The target is AoxD, from Oxalobacteraceae.

Target sequence: MKYAIAICIFSLSFSASAAADANKAKGIAVKSACMACHGTNNKIVGPGFNEIANKYKGNKTAVSTLVKKIKVGGSGVWGTTPMPPNNLSEADAKLVVEWILAGAK

Starting minibinder sequence: SKEILERRIRFFYEFQRDLRIFLNEKRGLSPPGPPPAPVADMTPEEAERAFGGAQEALQILLDERAQ

Predicted complex (target, then binder):
Amino acid sequence: MKYAIAICIFSLSFSASAAADANKAKGIAVKSACMACHGTNNKIVGPGFNEIANKYKGNKTAVSTLVKKIKVGGSGVWGTTPMPPNNLSEADAKLVVEWILAGAK
Amino acid sequence: SKEILERRIRFFYEFQRDLRIFLNEKRGLSPPGPPPAPVADMTPEEAERAFGGAQEALQILLDERAQ
Repeated sequence: MKYAIAICIFSLSFSASAAADANKAKGIAVKSACMACHGTNNKIVGPGFNEIANKYKGNKTAVSTLVKKIKVGGSGVWGTTPMPPNNLSEADAKLVVEWILAGAK
Repeated sequence: SKEILERRIRFFYEFQRDLRIFLNEKRGLSPPGPPPAPVADMTPEEAERAFGGAQEALQILLDERAQ
């Protein structure tokens, strides 16, 4: 009985935290102008978020690689147009990347 | 940081300049020439979307600077 109650509380806490993290990530992405250059499913200046998620599916270093791309900027993976560097903290950039890789919902 | 904000604003102004040069040539408004390097691999359709995206990014960044 006590284990079942603890499991439910832990599961509820985990679910609430994940939803809050997704909403925070979306807000950071909006304030950083990400959607101006990335559609959810289409290229604008850079690839769509779901194109990025598909390219990095199963890549165990995807989060660190993409966080670095956001902070440093660059080109080459998707074409010659550079993405400018962004002054997001490591933690905020990680939230955005994880949100993108989860499907940008 | 204000420094990064100004660098991002400058990037998008210069990027829109490059896109305008590319699109003016494709529209017949200027003589043929090599496309600017940052936009050289774009189609005209991609450059049109990118111009709109850059304008939206500038509006967001300029609003942030005004605060």

All structures and outcomes described here are computed predictions, not experimental measurements.

## Candidate 1: p.Phe11Gln

Phe11, in the binder's first helix, rests against target Pro82 and Pro84. Predicted affinity after p.Phe11Gln stands below that of the working design, which is still the starting sequence. The variant cannot be placed reliably on the target. Proline rings make good partners for an aromatic face, and a flexible, polar glutamine is probably a poor substitute.

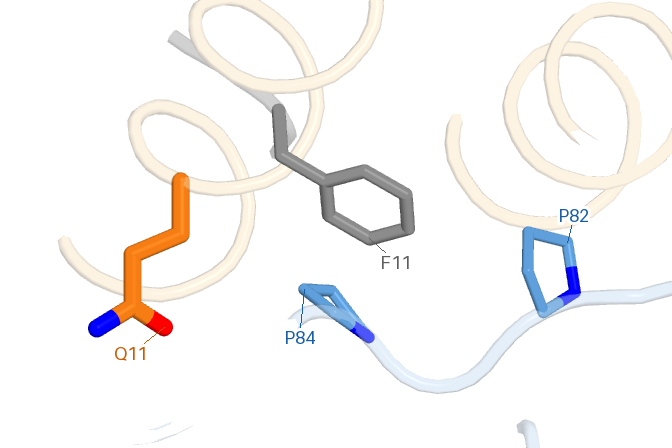
p.Phe11Gln beside target Pro82 and Pro84, with the old side chain gray, the new one orange and target residues blue. In every panel, a dashed line is a polar contact in that particular model; a bond that most other predictions lack is treated as absent in the text.

## Candidate 2: p.Glu64Gln

Glu64, in the binder's second helix, only grazes target Lys31. With p.Glu64Gln, modelled engagement of the target is essentially unchanged. The new amide hydrogen-bonds to the Lys31 backbone, but a bond at the edge of the interface may be worth little more than one to water. Glu64 stays.

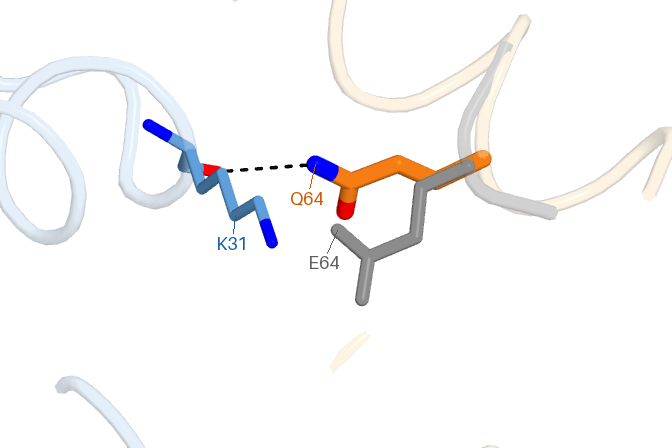
p.Glu64Gln with target Lys31.

## Candidate 3: p.Phe15Leu

Phe15, in the binder's first helix, lies against target Val45 and Thr81. The p.Phe15Leu variant is predicted to bind more strongly than the working design, and replaces it. Leucine keeps the Val45 contact and gives up Thr81. The contacts alone do not explain the gain, though a smaller aliphatic side chain may fit more comfortably here.

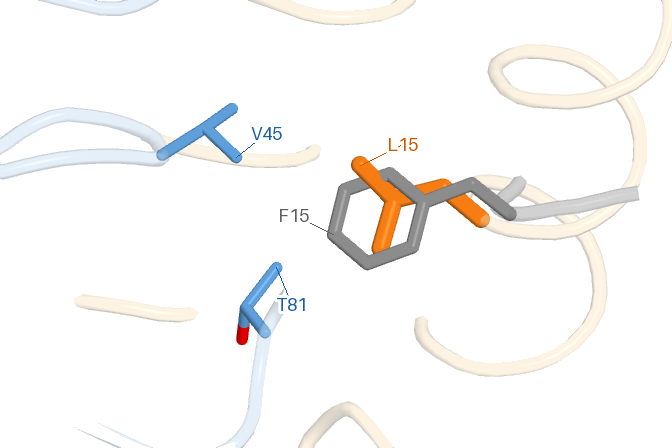
p.Phe15Leu with target Val45 and Thr81.

## Candidate 4: p.Asp41Asn and p.Ala54Leu

Asp41, in the loop between the binder's helices, hydrogen-bonds to both the backbone and side chain of target Thr80. Ala54, in the second helix, brushes target Val45. The double variant performs worse than the working design in the prediction and has no dependable docked position. Asparagine may weaken the bonds to Thr80, or leucine may crowd Val45; the two effects cannot be separated.

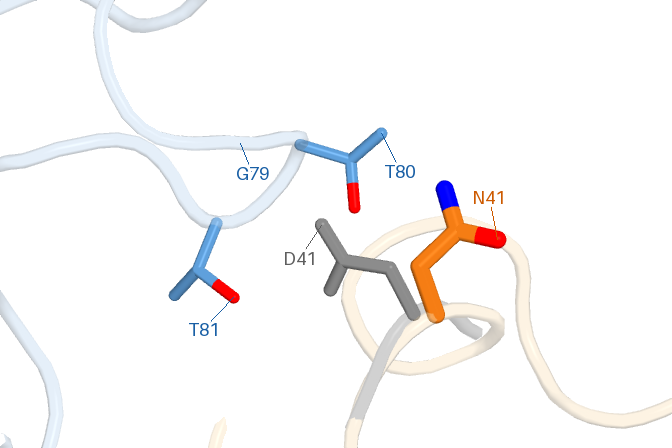
p.Asp41Asn, laid onto the earlier design's pose, with target Gly79, Thr80 and Thr81.

## Candidate 5: p.Phe22Tyr

Phe22, in the binder's first helix, has no consistent contact with the target. Computed binding by the p.Phe22Tyr variant resembles that of the working design. Tyrosine makes no lasting contact either, so its hydroxyl presumably has little to offer the interface. The change is not adopted here.

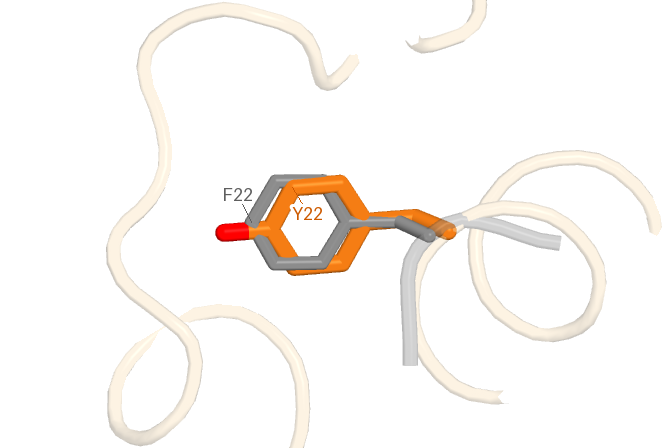
p.Phe22Tyr, with no target residue close enough to be drawn.

## Candidate 6: p.Met42Tyr

Met42, in the binder's loop, leans on target Thr81. Predicted affinity after p.Met42Tyr stands above that of the working design, and the change is kept.

Tyrosine lies against target Lys43 and Thr81 and hydrogen-bonds to Thr81 and the Val45 backbone. A rigid ring with a polar tip can tie these two target loops together in a way methionine cannot. That apparently outweighs the loss of binder Arg8's bond to the target Pro85 backbone and binder Arg49's contact with target Ile44.

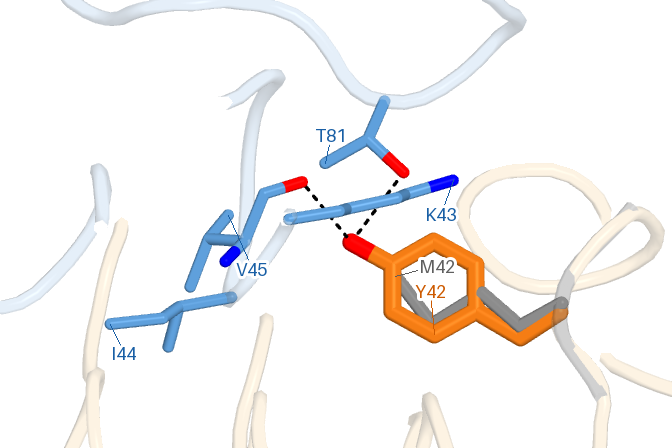
p.Met42Tyr among target Lys43, Ile44, Val45 and Thr81.

## Candidate 7: p.Leu5Thr and p.Pro38Met

Leu5, early in the binder's first helix, has no stable partner on the target, while loop residue Pro38 hydrogen-bonds through its backbone to target Thr80 and Thr81. Modelled engagement intensifies with this pair, and both changes enter the working design.

Thr5 forms a hydrogen bond to target Asn87. Met38 preserves the backbone bonds and adds side-chain packing against target Thr81 and Pro82, and binder Arg8 regains its bond to the Pro85 backbone. Either the new polar contact or the added nonpolar surface could account for the gain.

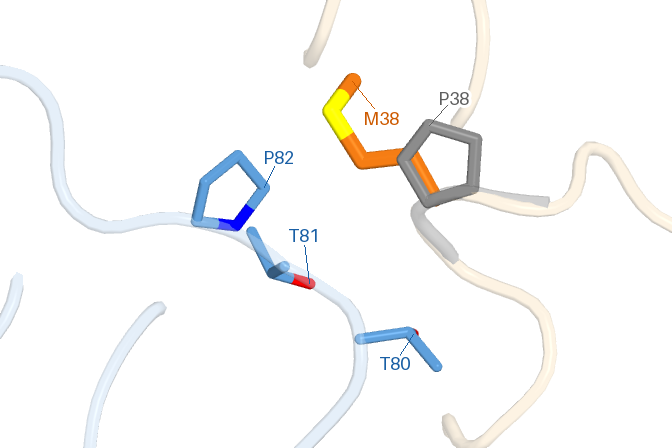
p.Pro38Met with target Thr80, Thr81 and Pro82.

## Candidate 8: p.Phe22Tyr, p.Arg49Gln and p.Glu56Lys

Binder Phe22 still lacks a regular target contact. In the second helix, Arg49 hydrogen-bonds to the backbone of target Lys43, and Glu56 sits against target Ala36. The triple variant is expected to bind more strongly than the working design, so all three changes go forward.

The contacts do not explain this. Tyr22 stays clear of the target, Gln49 only skims Lys43 and Ile44, and Lys56 hardly reaches Ala36. Since p.Phe22Tyr alone was neutral earlier, the second-helix changes are the likelier source, but neither is isolated.

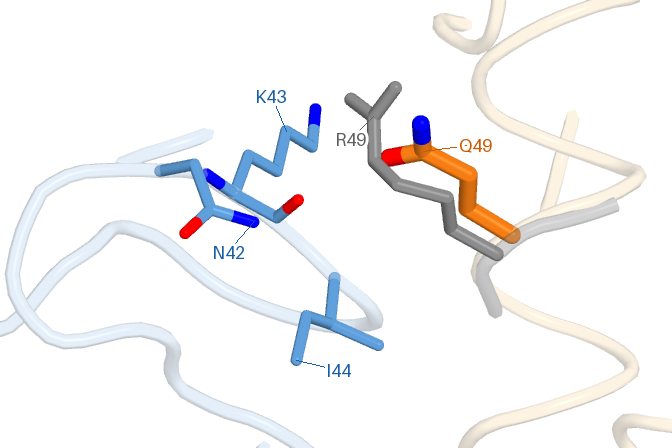
p.Arg49Gln with target Asn42, Lys43 and Ile44.

## Candidate 9: p.Gly53Leu

Gly53, in the binder's second helix, makes glancing contact with target Ala36, Ile44 and Val45. Against the target, p.Gly53Leu is predicted to perform far worse than the working design. No trustworthy binding arrangement emerges. Glycine's light contacts probably mark a close approach of the helix to the target, with no room for leucine.

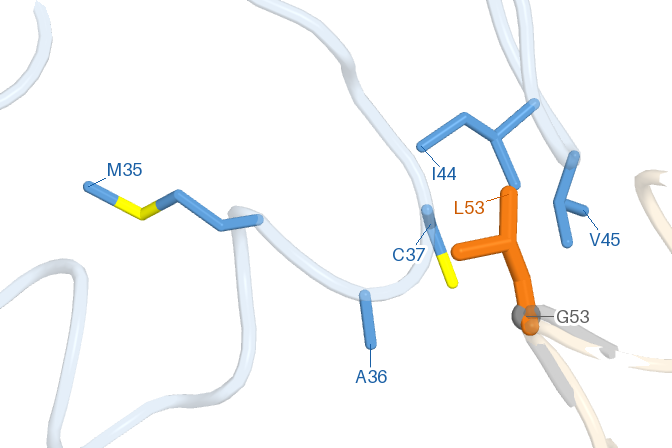
p.Gly53Leu, laid onto the earlier design's pose, with target Met35, Ala36, Cys37, Ile44 and Val45.

## Candidate 10: p.Ile4Ser, p.Phe11Trp and p.Gln49Arg

Binder Ile4 rests on target Asn86 and Asn87, Phe11 covers target Pro82 and Pro84, and Gln49 just reaches target Lys43 and Ile44. Computed binding by this variant trails far behind that of the working design.

Trp11 still meets both prolines and Arg49 recovers its bond to the Lys43 backbone, but Ser4 retains only Asn87. Binder Ser1 and Thr5 lose their bonds to Asn87, and Arg8 its bond to the Pro85 backbone. The start of the first helix seems to loosen, whether from the smaller serine, the bulkier tryptophan or the combination of changes.

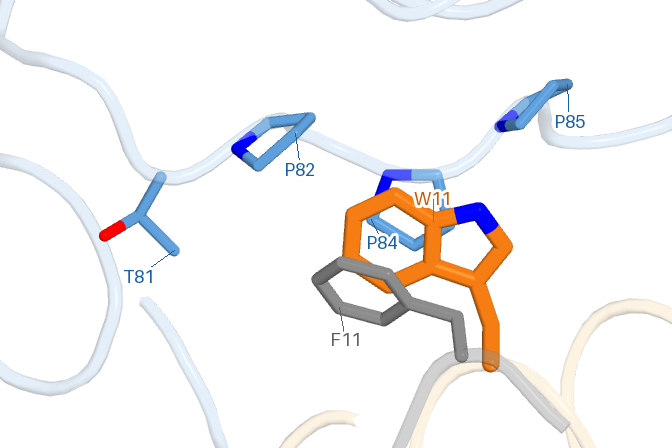
p.Phe11Trp with target Thr81, Pro82, Pro84 and Pro85.

## Candidate 11: p.Gly53Ala

Here p.Gly53Ala adds a single methyl group where the binder passes close to target Ala36, Ile44 and Val45. Predicted affinity stands far below that of the working design.

Alanine grazes the same residues, but packing is lost elsewhere: binder Arg8 leaves target Pro85, Phe12 leaves Pro84 and Tyr42 leaves Lys43. Alanine normally suits a helix better than glycine, so the likely problem is steric, with even a methyl wedging the partners apart.

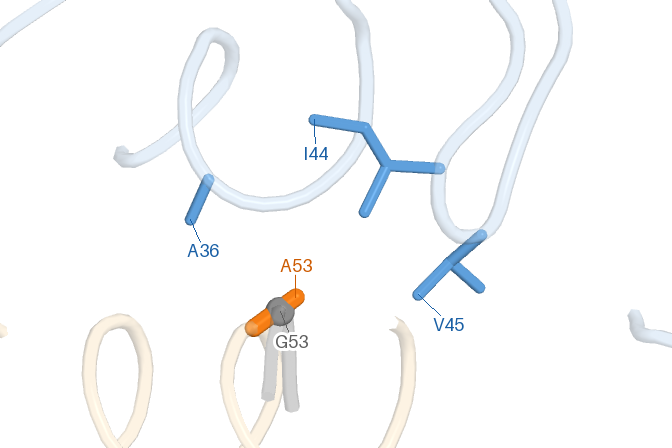
p.Gly53Ala with target Ala36, Ile44 and Val45.

## Candidate 12: p.Ile4Glu, p.Ala37Tyr and p.Gln49Glu

Binder Ile4 lies against target Asn86 and Asn87, loop residue Ala37 bonds through its backbone to target Thr80, and Gln49 lightly meets target Lys43 and Ile44. Modelled engagement wanes sharply with these changes.

Locally they look favorable: Glu4 keeps its packing and adds hydrogen bonds to Asn87, Tyr37 adds packing on Thr80, and Glu49 remains peripheral. Yet the bonds from binder Ser1 and Thr5 to Asn87, and from Arg8 to Pro85, disappear again. Both variants that replace Ile4 share this loss, which suggests, without isolating it, that isoleucine helps seat this end of the helix.

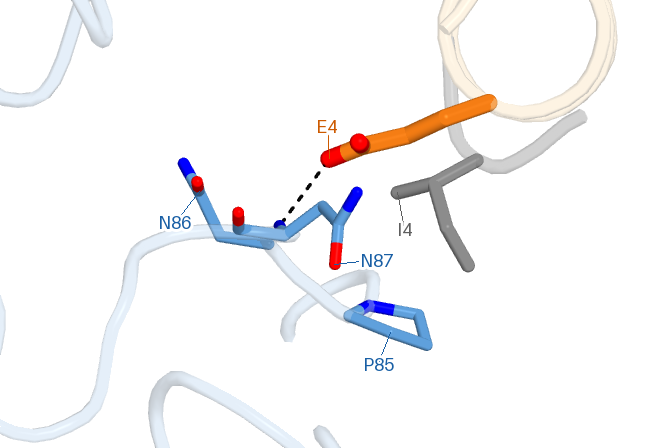
p.Ile4Glu with target Pro85, Asn86 and Asn87.

## Candidate 13: p.Gln49Asp

Binder Gln49 has only marginal contact with target Lys43 and Ile44. The p.Gln49Asp variant is predicted to bind about as strongly as the working design, which keeps glutamine. Aspartate merely brushes Ile44 and forms no salt bridge with Lys43. Negative charge seems tolerated here, making Glu49 a less likely cause of the previous candidate's decline.

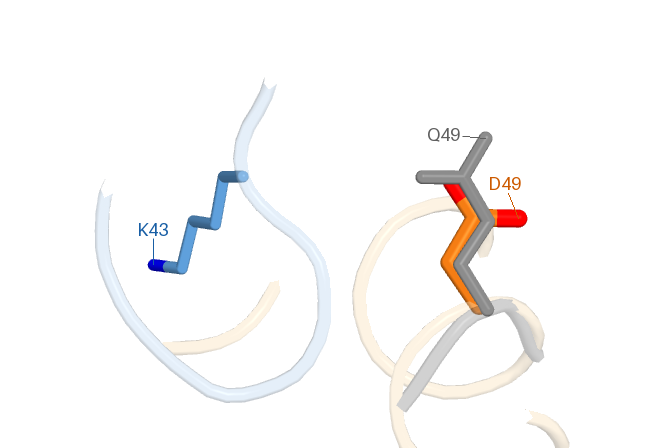
p.Gln49Asp with target Lys43.

## Candidate 14: p.Glu46Tyr and p.Ala57Trp

In the binder's second helix, Glu46 lies along target Lys43 and forms a salt bridge with it, while Ala57 skims target Ala36 and Cys37. The double variant performs far worse than the working design in the prediction, and its placement is uncertain. Tyrosine cannot supply the salt bridge, and tryptophan, a turn from Gly53, may be too large for this close-fitting face. Either could be responsible.

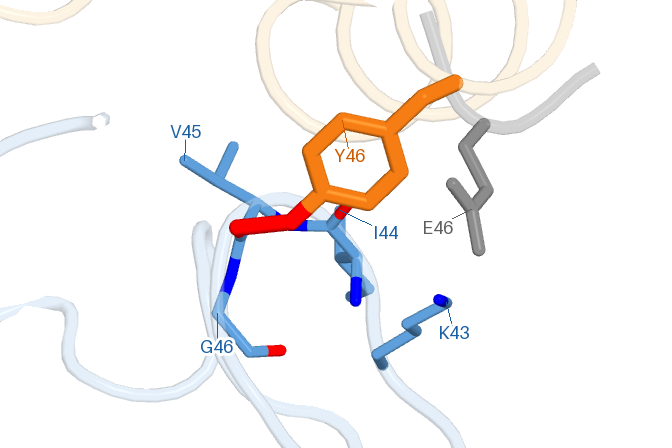
p.Glu46Tyr with target Lys43, Ile44, Val45 and Gly46.

## Candidate 15: p.Phe11Ile and p.Phe12Val

Binder Phe11 contacts target Pro82 and Pro84, and its neighbor Phe12 contacts target Cys37 and Pro84. Computed binding with both rings replaced trails that of the working design.

Ile11 holds only Pro84, which Val12 scarcely reaches, and binder Met38 loses its packing on target Thr81. Binder Arg8 gains contacts with Pro84 and Asn86, and Leu15 with Thr81, but these apparently do not compensate. Hydrophobicity alone seems insufficient, with this patch favoring the reach and flat surface of the rings.

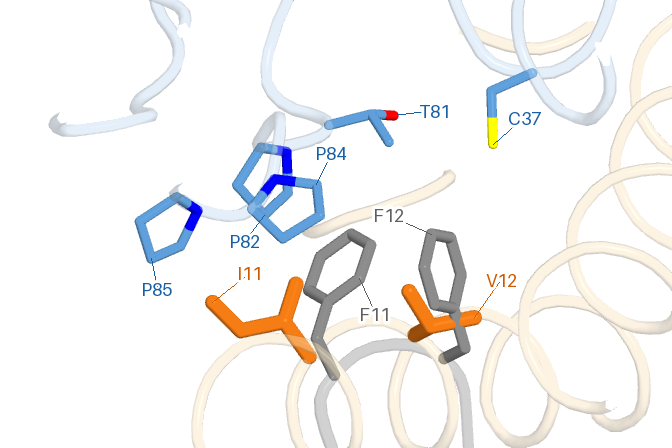
p.Phe11Ile and p.Phe12Val with target Cys37, Thr81, Pro82, Pro84 and Pro85.

## Candidate 16: p.Arg8Asn and p.Gly53Asp

Binder Arg8 hydrogen-bonds to the backbones of target Ser32 and Pro85 and lies along Pro85 and Asn86. Gly53 sits close to target Ala36, Ile44 and Val45. Predicted affinity after both changes stands far below that of the working design.

The binder docks differently, with Asn8 against target Pro84 and Asp53 touching and hydrogen-bonding to Thr81. Asparagine is probably too short to span arginine's partners, although the earlier results at position 53 suggest that aspartate alone could displace the binder.

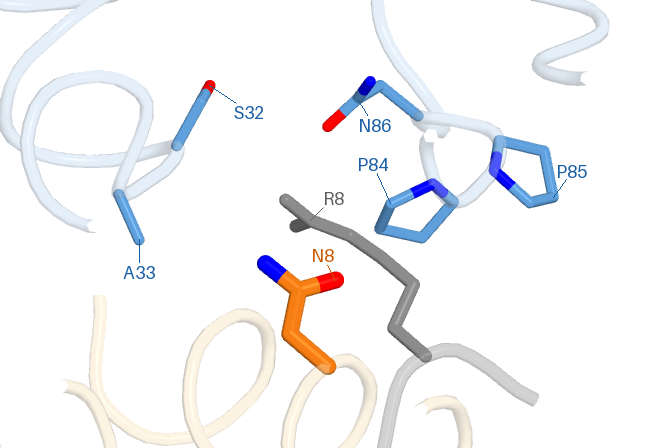
p.Arg8Asn with target Ser32, Ala33, Pro84, Pro85 and Asn86.

## Candidate 17: p.Ser1Ala, p.Arg8Asp and p.Phe12Tyr

Binder Ser1 bonds through its backbone to target Asn87, Arg8 links the backbones of target Ser32 and Pro85, and Phe12 rests on target Cys37 and Pro84. Modelled engagement falls steeply with these changes, and no convincing complex is obtained.

Alanine could in principle keep a backbone bond, so suspicion falls on the other changes. Aspartate cannot donate hydrogen bonds to backbone carbonyls as arginine does, and tyrosine may push a hydroxyl into a nonpolar contact. Their contributions remain unresolved.

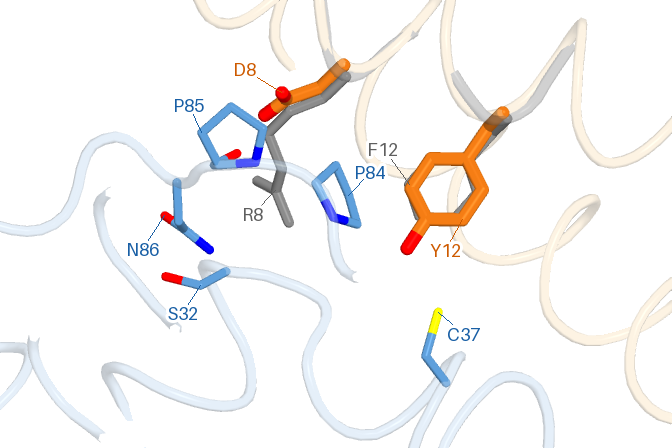
p.Phe12Tyr and p.Arg8Asp, laid onto the earlier design's pose, with target Ser32, Cys37, Pro84, Pro85 and Asn86.

## What the predictions favor

The best design overall is candidate 8, carrying p.Leu5Thr, p.Phe15Leu, p.Phe22Tyr, p.Pro38Met, p.Met42Tyr, p.Arg49Gln and p.Glu56Lys. It is predicted to bind far better than the starting design, with a confidently modelled interface.

Final sequence: SKEITERRIRFFYELQRDLRIYLNEKRGLSPPGPPPAMVADYTPEEAEQAFGGAQKALQILLDERAQ

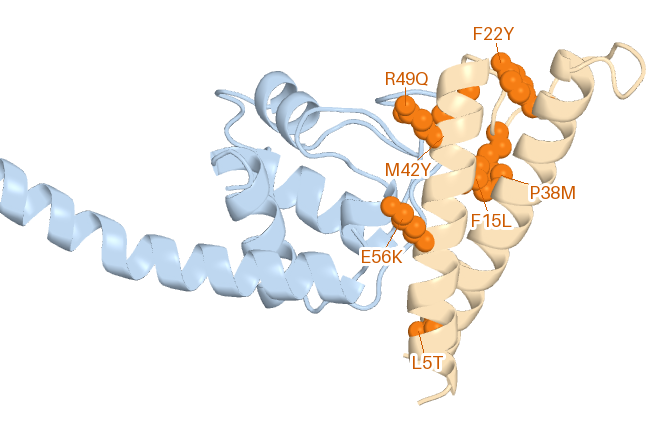
The final complex, with the target pale blue, the binder pale orange and side chains that differ from the start as orange spheres.

On the binder's first helix, the predictions favor phenylalanines at 11 and 12 over target Pro82, Pro84 and Cys37, and leucine at 15 against Val45. Arg8 supplies a long hydrogen-bond donor for the Ser32 and Pro85 backbones, while Ile4 and Thr5 provide packing and a polar contact around Asn87.

In the binder's loop, the favored arrangement holds target Thr80 and Thr81 through the backbones of Ala37 and Met38 and through Asp41, with methionine adding nonpolar cover. Tyr42 combines packing and hydrogen bonding between the target's loops. On the second helix, binder Glu46 pairs with target Lys43, Ala50 meets Val45 and Ile60 meets Ala33. The substitutions tried singly at binder positions 22, 49 and 64 make little difference.

The clearest thing to avoid is a side chain at binder position 53, where even alanine is costly. The predictions also disfavor glutamine at 11 and, less certainly because the changes came in groups, bulk at 54 or 57, smaller residues at 8 or 12, and replacement of Ile4, Asp41 or Glu46. A new local contact offers little when it comes with the loss of those that seat the rest of the binder.